User: The site on this target includes a tryptophan, set on a helix among lysines and glutamines. The target is the bacterial small ribosomal subunit protein bS16, and the binder is a nanobody.

Target sequence: MGVRIRLRRAGKTNAPFYQIIVADARAPRDGKFIEKLGYYDPRNENLHIKMDRLQEWVKKGAQLSNPVKVLVKRWQKEKGETSKEEVRNDEGTD

Starting nanobody: EVQLVESGGGLVQAGESLRLSCAASGSIADSIYIGWYRQPPGKQREGVAAIVLGEIIDYAESVKGRFAISKANAKNTVYLQMNSLRPEDTAVYYCKVLYLGGAYWGQGTQVTVSS

In silico complex, binder last:
Amino acid sequence: MGVRIRLRRAGKTNAPFYQIIVADARAPRDGKFIEKLGYYDPRNENLHIKMDRLQEWVKKGAQLSNPVKVLVKRWQKEKGETSKEEVRNDEGTD
Amino acid sequence: EVQLVESGGGLVQAGESLRLSCAASGSIADSIYIGWYRQPPGKQREGVAAIVLGEIIDYAESVKGRFAISKANAKNTVYLQMNSLRPEDTAVYYCKVLYLGGAYWGQGTQVTVSS
């Protein structure tokens, strides 16, 4: 029983991207998916992950494919190297 | 909230072992990342060992086979078992946790390995 988080090639003829998707583990590779969690463009290494949604699926038992594991490790290292506590309401009016 | 407390550092001889602990004031089960960084003298802070999304374990190549990361969710504590220590493992070791809202660091614990 399971849900997997994996990459799916997507995009138009001249702009291919990988989508990060949630799918039933028994679904065909190009079949239906449940949710899009983000994307990855390998040429410029642009990476976007809805980490709140990904974390919720993993808490429910979703399994990460190996390529997604690599992307998640990359994502967290980028956040970790800018490990600055965020300050809210500091951009208010004078 | 920066409430991570490292312990277990000290002065040891090469080949000996140390076990570091990091107690968190918040749930580590809800973290995206929890793990250890180190800063050797005069060098940049570098990653050592990590547990990502509660299941992905990652080690720096220089410590594979010698260091082991583990956690106890009920105690909100992460551990680093450091075996076969070498002088180049000398560093301040920091615990880090990453949540969706940001990262928190401990103040660090010194590990010094004499030859």
């Amino acid at each position: 029983m399971g849900v997997r988080i994996r990459l799916r090639r997507a995009g138009k003829t001249n702009a291919p991207f990988y989508q990060i998707i949630v799918a039933d583990a028994r679904a065909p590779r190009d079949g239906k998916f449940i949710e899009k969690l983000g994307y990855y463009d390998p040429r410029n290494e642009n990476l976007h992950i809805k980490m709140d949604r990904l974390q919720e699926w993993v808490k429910k038992g979703a399994q990460l494919s190996n390529p997604v594991k690599v992307l998640v490790k990359r994502w967290q290292k980028e956040k970790g190297e800018t490990s600055k506590e965020e300050v809210r309401n500091d951009e208010g009016t004078d | 909230e920066v409430q991570l407390v490292e312990s277990g550092g000290g002065l040891v001889q090469a080949g000996e072992s140390l076990r570091l602990s990091c107690a968190a004031s918040g749930s580590i089960a809800d973290s995206i990342y929890i793990g250890w960084y180190r800063q050797p003298p005069g060098k940049q802070r570098e990653g050592v060992a990590a547990i990502v999304l509660g299941e992905i374990i990652d080690y720096a190549e220089s410590v594979k086979g010698r260091f082991a990361i583990s956690k106890a969710n009920a105690k909100n504590t992460v551990y680093l078992q450091m075996n076969s220590l070498r002088p180049e493992d000398t560093a301040v070791y920091y615990c880090k946790v990453l949540y969706l809202g940001g990262a928190y660091w401990g103040q660090g614990t010194q590990v010094t390995v004499s030859s």

How do they fit together?

Model: The structures and binding effects described here all come from computation, and none is a measurement. Numbering runs sequentially along each chain, without an antibody scheme.

The tryptophan is the target's W75. In CDR1 of the binder, I32 lies against it and target M51, Y33 rests on target Q76, and D30 forms a salt bridge with target K59 and a backbone hydrogen bond to target Q55.

In CDR2, V52 meets target Q76, L53 sits against target L54, Q55 and V72, and I56 against target L64, K69 and K73. Binder D58 pairs with target K73 and K77. In CDR3, L98 contacts target Q76 and K79, while L100 covers target M51 and D52. This design is the baseline until another scores above it.

User: What happens with Y33→N, L53→I and L98→V in the binder?

Model: The design scores below the baseline. No reliable pose emerges, so the new contacts are unknown. Smaller side chains replace Y33 and L98, which both lie against target Q76, and isoleucine moves the branch point of the side chain beside target L54, Q55 and V72. Any of these could loosen the fit.

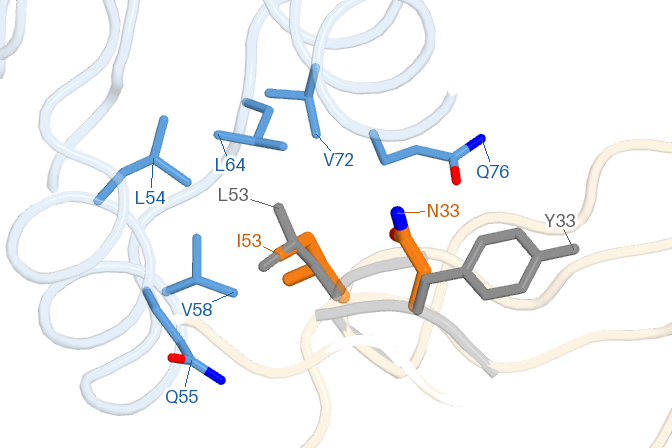
Binder L53→I and Y33→N are laid onto the earlier pose near target L54, Q55, V72 and Q76, with old side chains gray, new ones orange and target residues blue. Only one of the repeated predictions is pictured each time, with dashes for its possible hydrogen bonds; only those that persist from model to model count as bonds in the text.

User: How about Y33→H, L53→H and Y104→L?

Model: That is a large predicted loss, again without a dependable pose. Histidine at 53 brings a polar ring to a spot where leucine meets target L54 and V72, a plausible mismatch. But Y33 on target Q76 changes too, as does Y104 in CDR3, which has no stable contact, so the cause is not isolated.

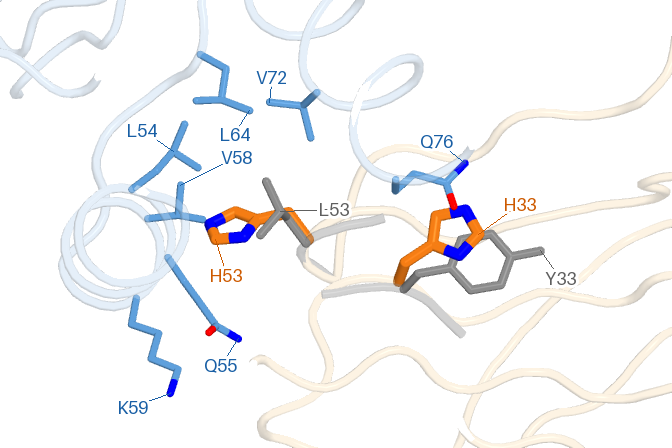
Binder L53→H and Y33→H are laid onto the earlier pose near target L54, Q55, V72 and Q76.

User: And Y33→F alone?

Model: Predicted binding is sharply reduced, and the binder cannot be placed with confidence. Phenylalanine keeps the ring that lies on target Q76 and drops only the hydroxyl. That hydroxyl has no identified hydrogen bond to the target, so the contacts do not explain the result.

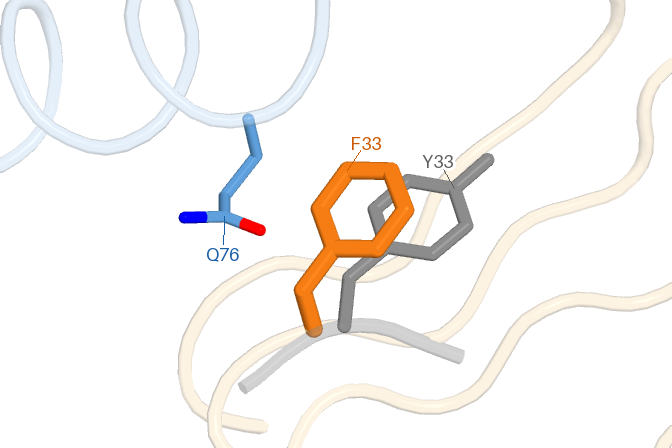
Binder Y33→F is shown with target Q76.

User: What about I32→L with L100→G?

Model: This design is expected to be a much weaker binder, and its pose is unresolved. Both original residues touch target M51, with I32 also reaching W75 and L100 reaching D52. Leucine preserves the size and nonpolar character of position 32, whereas glycine removes the side chain at 100. That makes the glycine the likelier cause, though the pair cannot prove it.

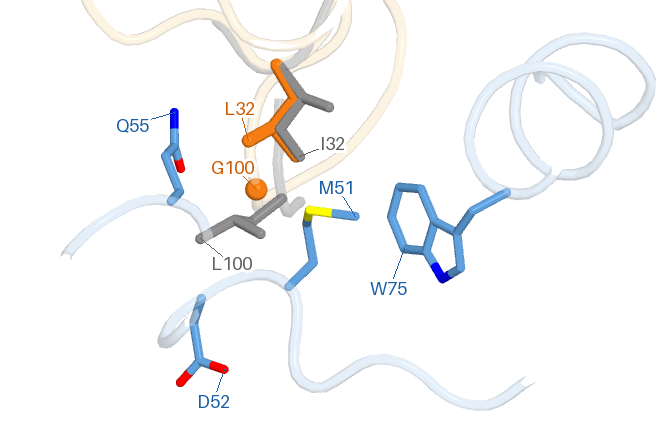
Binder I32→L and L100→G are laid onto the earlier pose near target M51, D52, Q55 and W75.

User: What does L100→W do?

Model: It scores far below the baseline and yields no trustworthy pose. As a lone substitution, it shows that position 100 is sensitive. Tryptophan is hydrophobic but broad and rigid, so the surface over target M51 and D52 may suit leucine's particular shape.

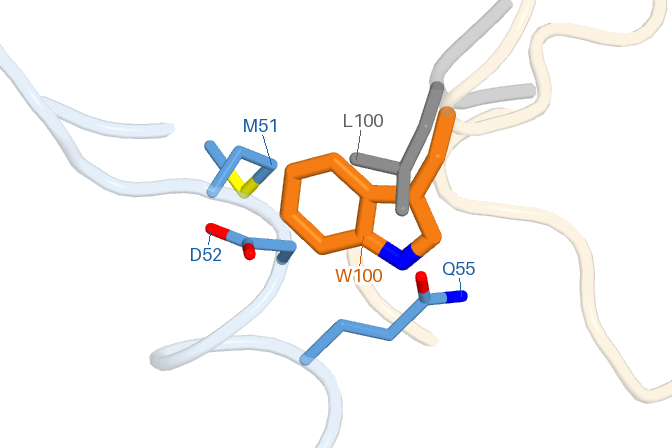
Binder L100→W is laid onto the earlier pose near target M51, D52 and Q55.

User: And D58→S in CDR2?

Model: The predicted loss is large, and the model settles on no clear pose. Binder D58 lies against target K73 and forms salt bridges with it and K77. Serine is shorter and uncharged, which suggests that a negative charge facing these lysines helps hold the loop in place.

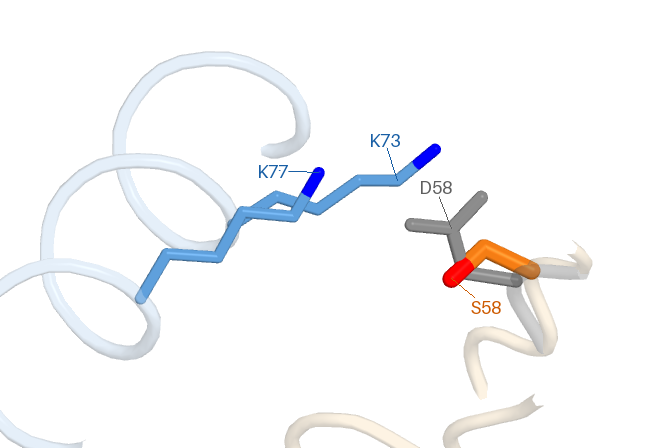
Binder D58→S is laid onto the earlier pose near target K73 and K77.

User: How do the binder substitutions D30→N, E55→N and L100→M fare?

Model: Predicted binding is greatly reduced, with no firm pose to inspect. Asparagine at 30 lacks the charge for the salt bridge to target K59. Binder E55 only grazes target V58, A62 and L64, and asparagine is shorter still. Methionine puts a more flexible chain where leucine covers target M51 and D52. Their effects cannot be separated.

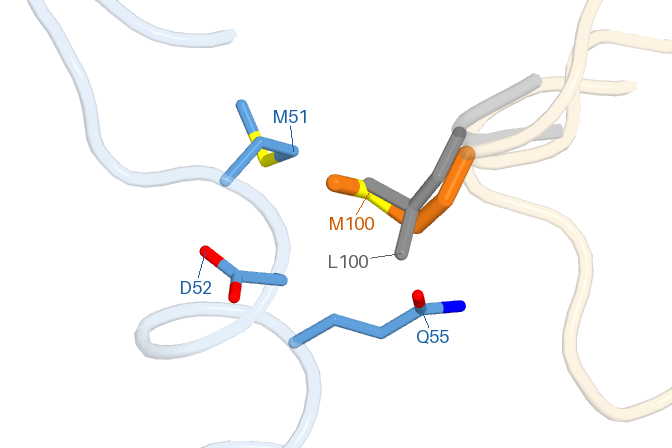
Binder L100→M is laid onto the earlier pose near target M51, D52 and Q55.

User: What about I32→V?

Model: It scores below the baseline. Isoleucine touches both M51 and W75 of the target, while valine, a carbon shorter, keeps only M51. Position 32 apparently needs enough reach to meet the tryptophan.

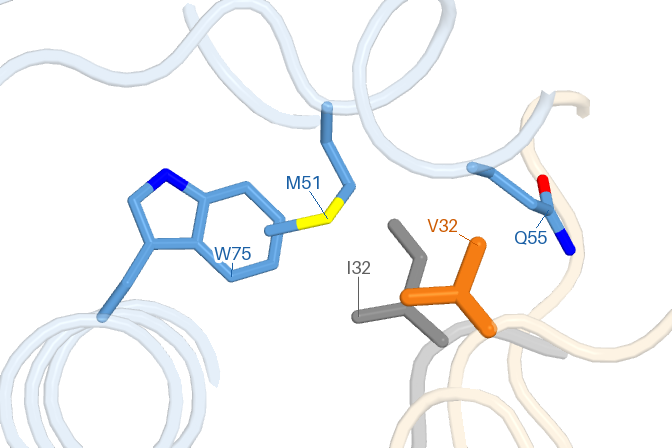
Binder I32→V is shown with target M51, Q55 and W75.

User: And I32→L with E55→Q?

Model: This is a predicted gain, and the design becomes the baseline. Binder L32 keeps target M51 and W75 and adds contact with target Q55. The binder's own new Q55, where glutamate made only glancing contact, hydrogen bonds to the backbone of target A62 and L64 and lies against Q63 and L64. Binder I56 also picks up target V72.

Glutamine's amide can donate a hydrogen bond as well as accept one, which glutamate's carboxylate cannot, so it plausibly suits the exposed backbone of this target loop. Either substitution may contribute.

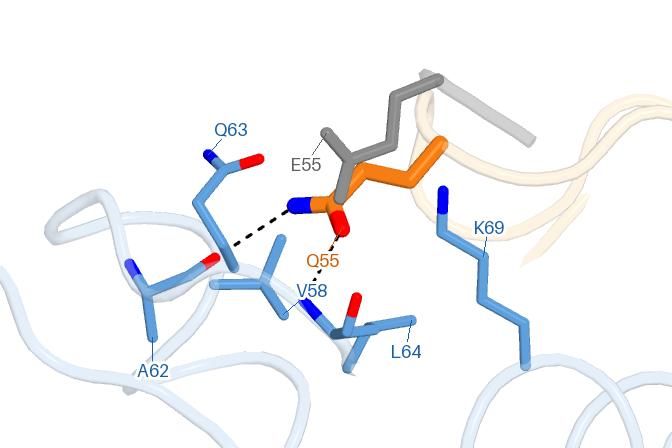
Binder E55→Q is shown with target V58, A62, Q63, L64 and K69.

User: From there, what do L32→M, V52→T and D58→N do?

Model: They are expected to make a far weaker binder, and the pose becomes uncertain. Methionine alters the shape facing target M51, Q55 and W75, and threonine adds a hydroxyl where valine now just brushes target V72. Asparagine removes the charge paired with target K77. That echoes the serine result at 58, although here it is not isolated.

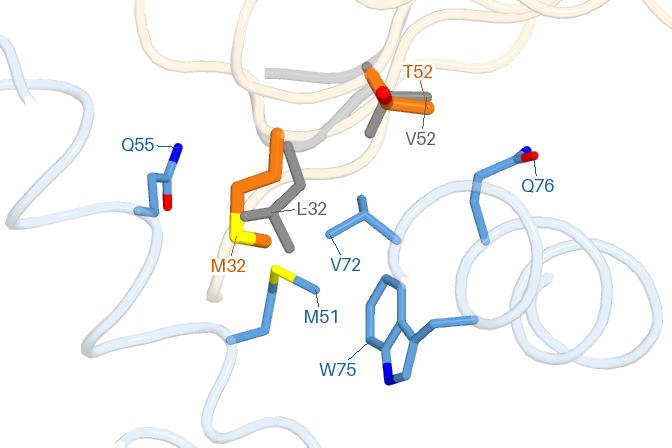
Binder L32→M and V52→T are laid onto the earlier pose near target M51, Q55, V72, W75 and Q76.

User: What about Y99→L in CDR3?

Model: Predicted binding is reduced. Neither residue makes lasting contact with the target in these designs, so the contacts offer no explanation. The tyrosine might help shape the loop that presents binder L100.

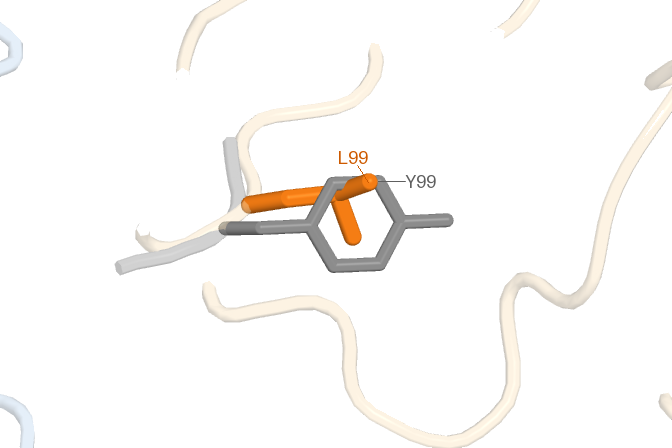
Binder Y99→L is shown, with no target residue close enough to draw.

User: And Y99→L together with I57→T and A103→S?

Model: The combination scores far below the baseline. Binder T57 now skims target K73 and binder D30 gains packing against target K59, while positions 99 and 103 still lack stable contacts. None of this accounts for the drop. It exceeds that of Y99→L alone, so one or both of the other substitutions probably add to it.

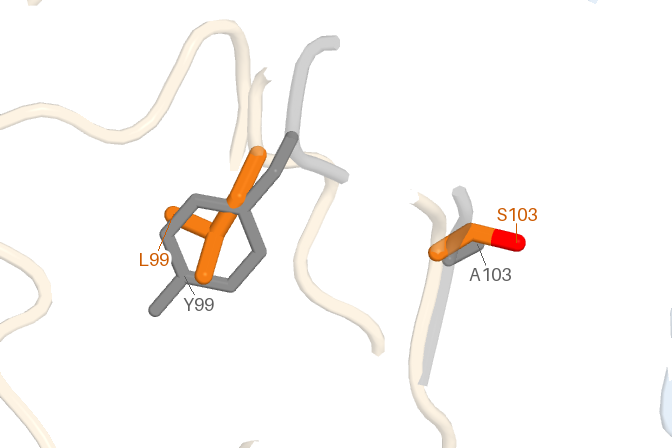
Binder A103→S and Y99→L are shown with the old binder laid onto the new pose and no target residue close enough to draw.

User: How about Y33→A, L98→G and G101→R?

Model: Predicted binding is improved, making this the new baseline. Binder A33 only grazes target Q76, G98 gives up leucine's contact with target K79, and R101 lightly touches target K84. The pose shifts, and binder Q55 gains a backbone hydrogen bond to target K69.

Removing bulk at 33 and 98 may let the binder settle differently against the helix, though no single substitution can take the credit. Y33 is thus dispensable in this setting, despite the predicted loss with phenylalanine.

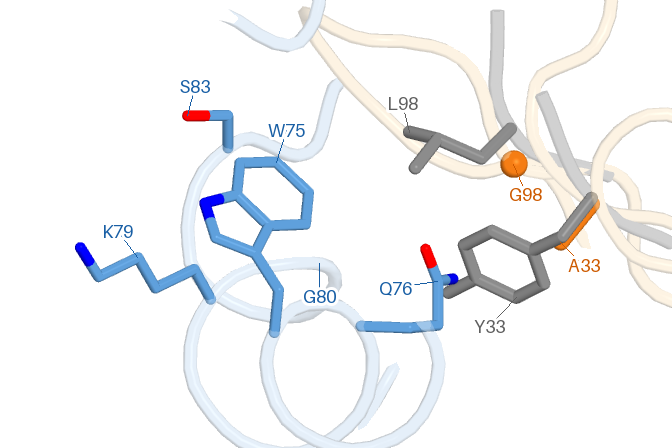
Binder Y33→A and L98→G are shown with target W75, Q76, K79, G80 and S83.

User: What follows from L32→G, G102→R and Y104→H?

Model: A large predicted loss follows. Binder G32 leaves target M51 and W75 and only brushes target Q55, while positions 102 and 104 have no stable contact before or after. As the pose moves, binder S31 loses a backbone hydrogen bond to target Q55 and L100 comes off target D52. Binder Y37 gains a hydrogen bond to target E81 and V52 meets target Q76, without making up the difference. The missing side chain at 32 is the likeliest cause, in keeping with the valine result.

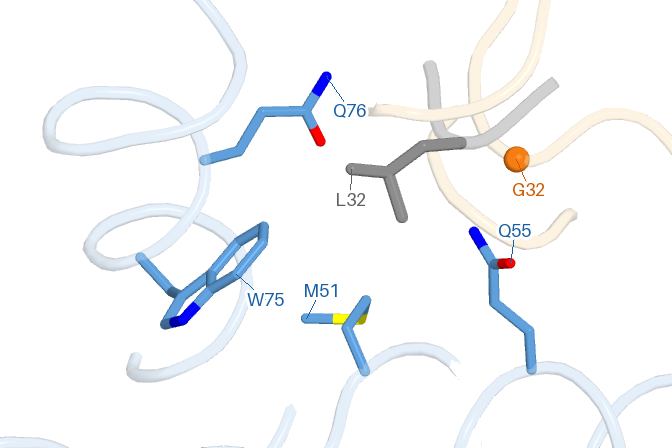
Binder L32→G is shown with target M51, Q55, W75 and Q76.

User: And S31→E, V52→N and L100→E?

Model: This design is expected to bind much more weakly. Binder E100 loses leucine's hold on target M51 and D52, perhaps partly because its charge is repelled by that aspartate. E31 loses the backbone hydrogen bond to target Q55, while N52 gains a hydrogen bond to target Q76.

In the altered pose, binder D30 loses its bonds to target Q55 and K59, L32 moves from target M51 to K59, and L53 reaches M51. Much of the original arrangement is disrupted, though the blame cannot be divided.

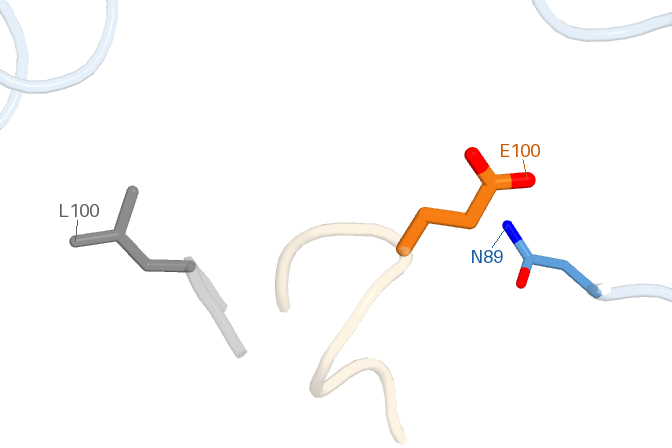
Binder L100→E is shown near target N89, with the old binder laid onto the new pose.

User: What about V52→I?

Model: It scores above the baseline and replaces it. Valine only grazes target V72, whereas isoleucine lightly touches V72, K73 and Q76. The pose adjusts, and binder L53 loses its contact with V72. The extra carbon may fill the space along the helix a little better, but such light contacts explain the gain only in part.

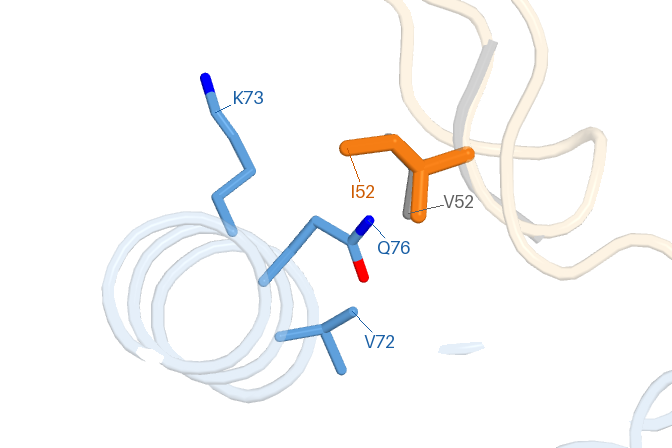
Binder V52→I is shown with target V72, K73 and Q76.

User: Which design comes out best overall?

Model: The one carrying I32→L, Y33→A, V52→I, E55→Q, L98→G and G101→R. It scores far above the starting nanobody, and its interface is predicted with confidence.

Final nanobody: EVQLVESGGGLVQAGESLRLSCAASGSIADSLAIGWYRQPPGKQREGVAAIILGQIIDYAESVKGRFAISKANAKNTVYLQMNSLRPEDTAVYYCKVGYLRGAYWGQGTQVTVSS

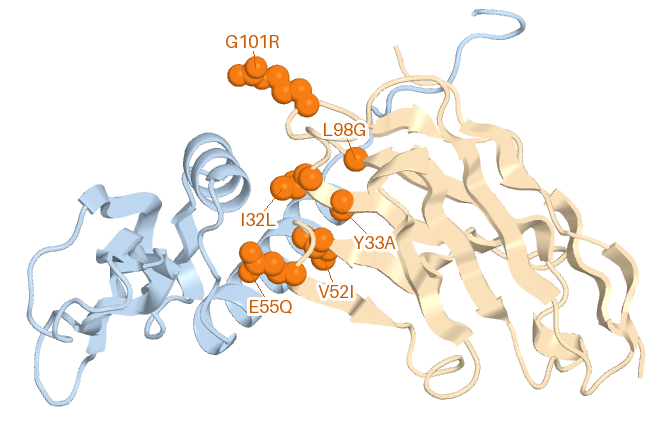
The whole final complex has the target in pale blue, the binder in pale orange and the side chains that differ from the start as orange spheres.

User: So what does this target want from a binder?

Model: The predictions favor aliphatic side chains of moderate size against its helices. Binder L32 covers target M51 and W75, and L100 covers M51 and D52. L53 meets target L54 and Q55, I56 meets target L64, K69, V72 and K73, and isoleucine is preferred to valine at 52.

Around these, the favored design places binder D30 opposite target K59, D58 opposite target K73, and a glutamine at 55 bonding to the backbone of target A62 and L64. Binder Y99 and L100 make backbone hydrogen bonds to target K79, and Y104 rests on target V87. Small residues at 33 and 98 do well as a set with R101.

The predictions argue against shortening position 32, removing the charge at 58, or replacing Y99 with leucine. They also favor keeping L100, since every design that changes it scores far lower, although only tryptophan is tested there alone.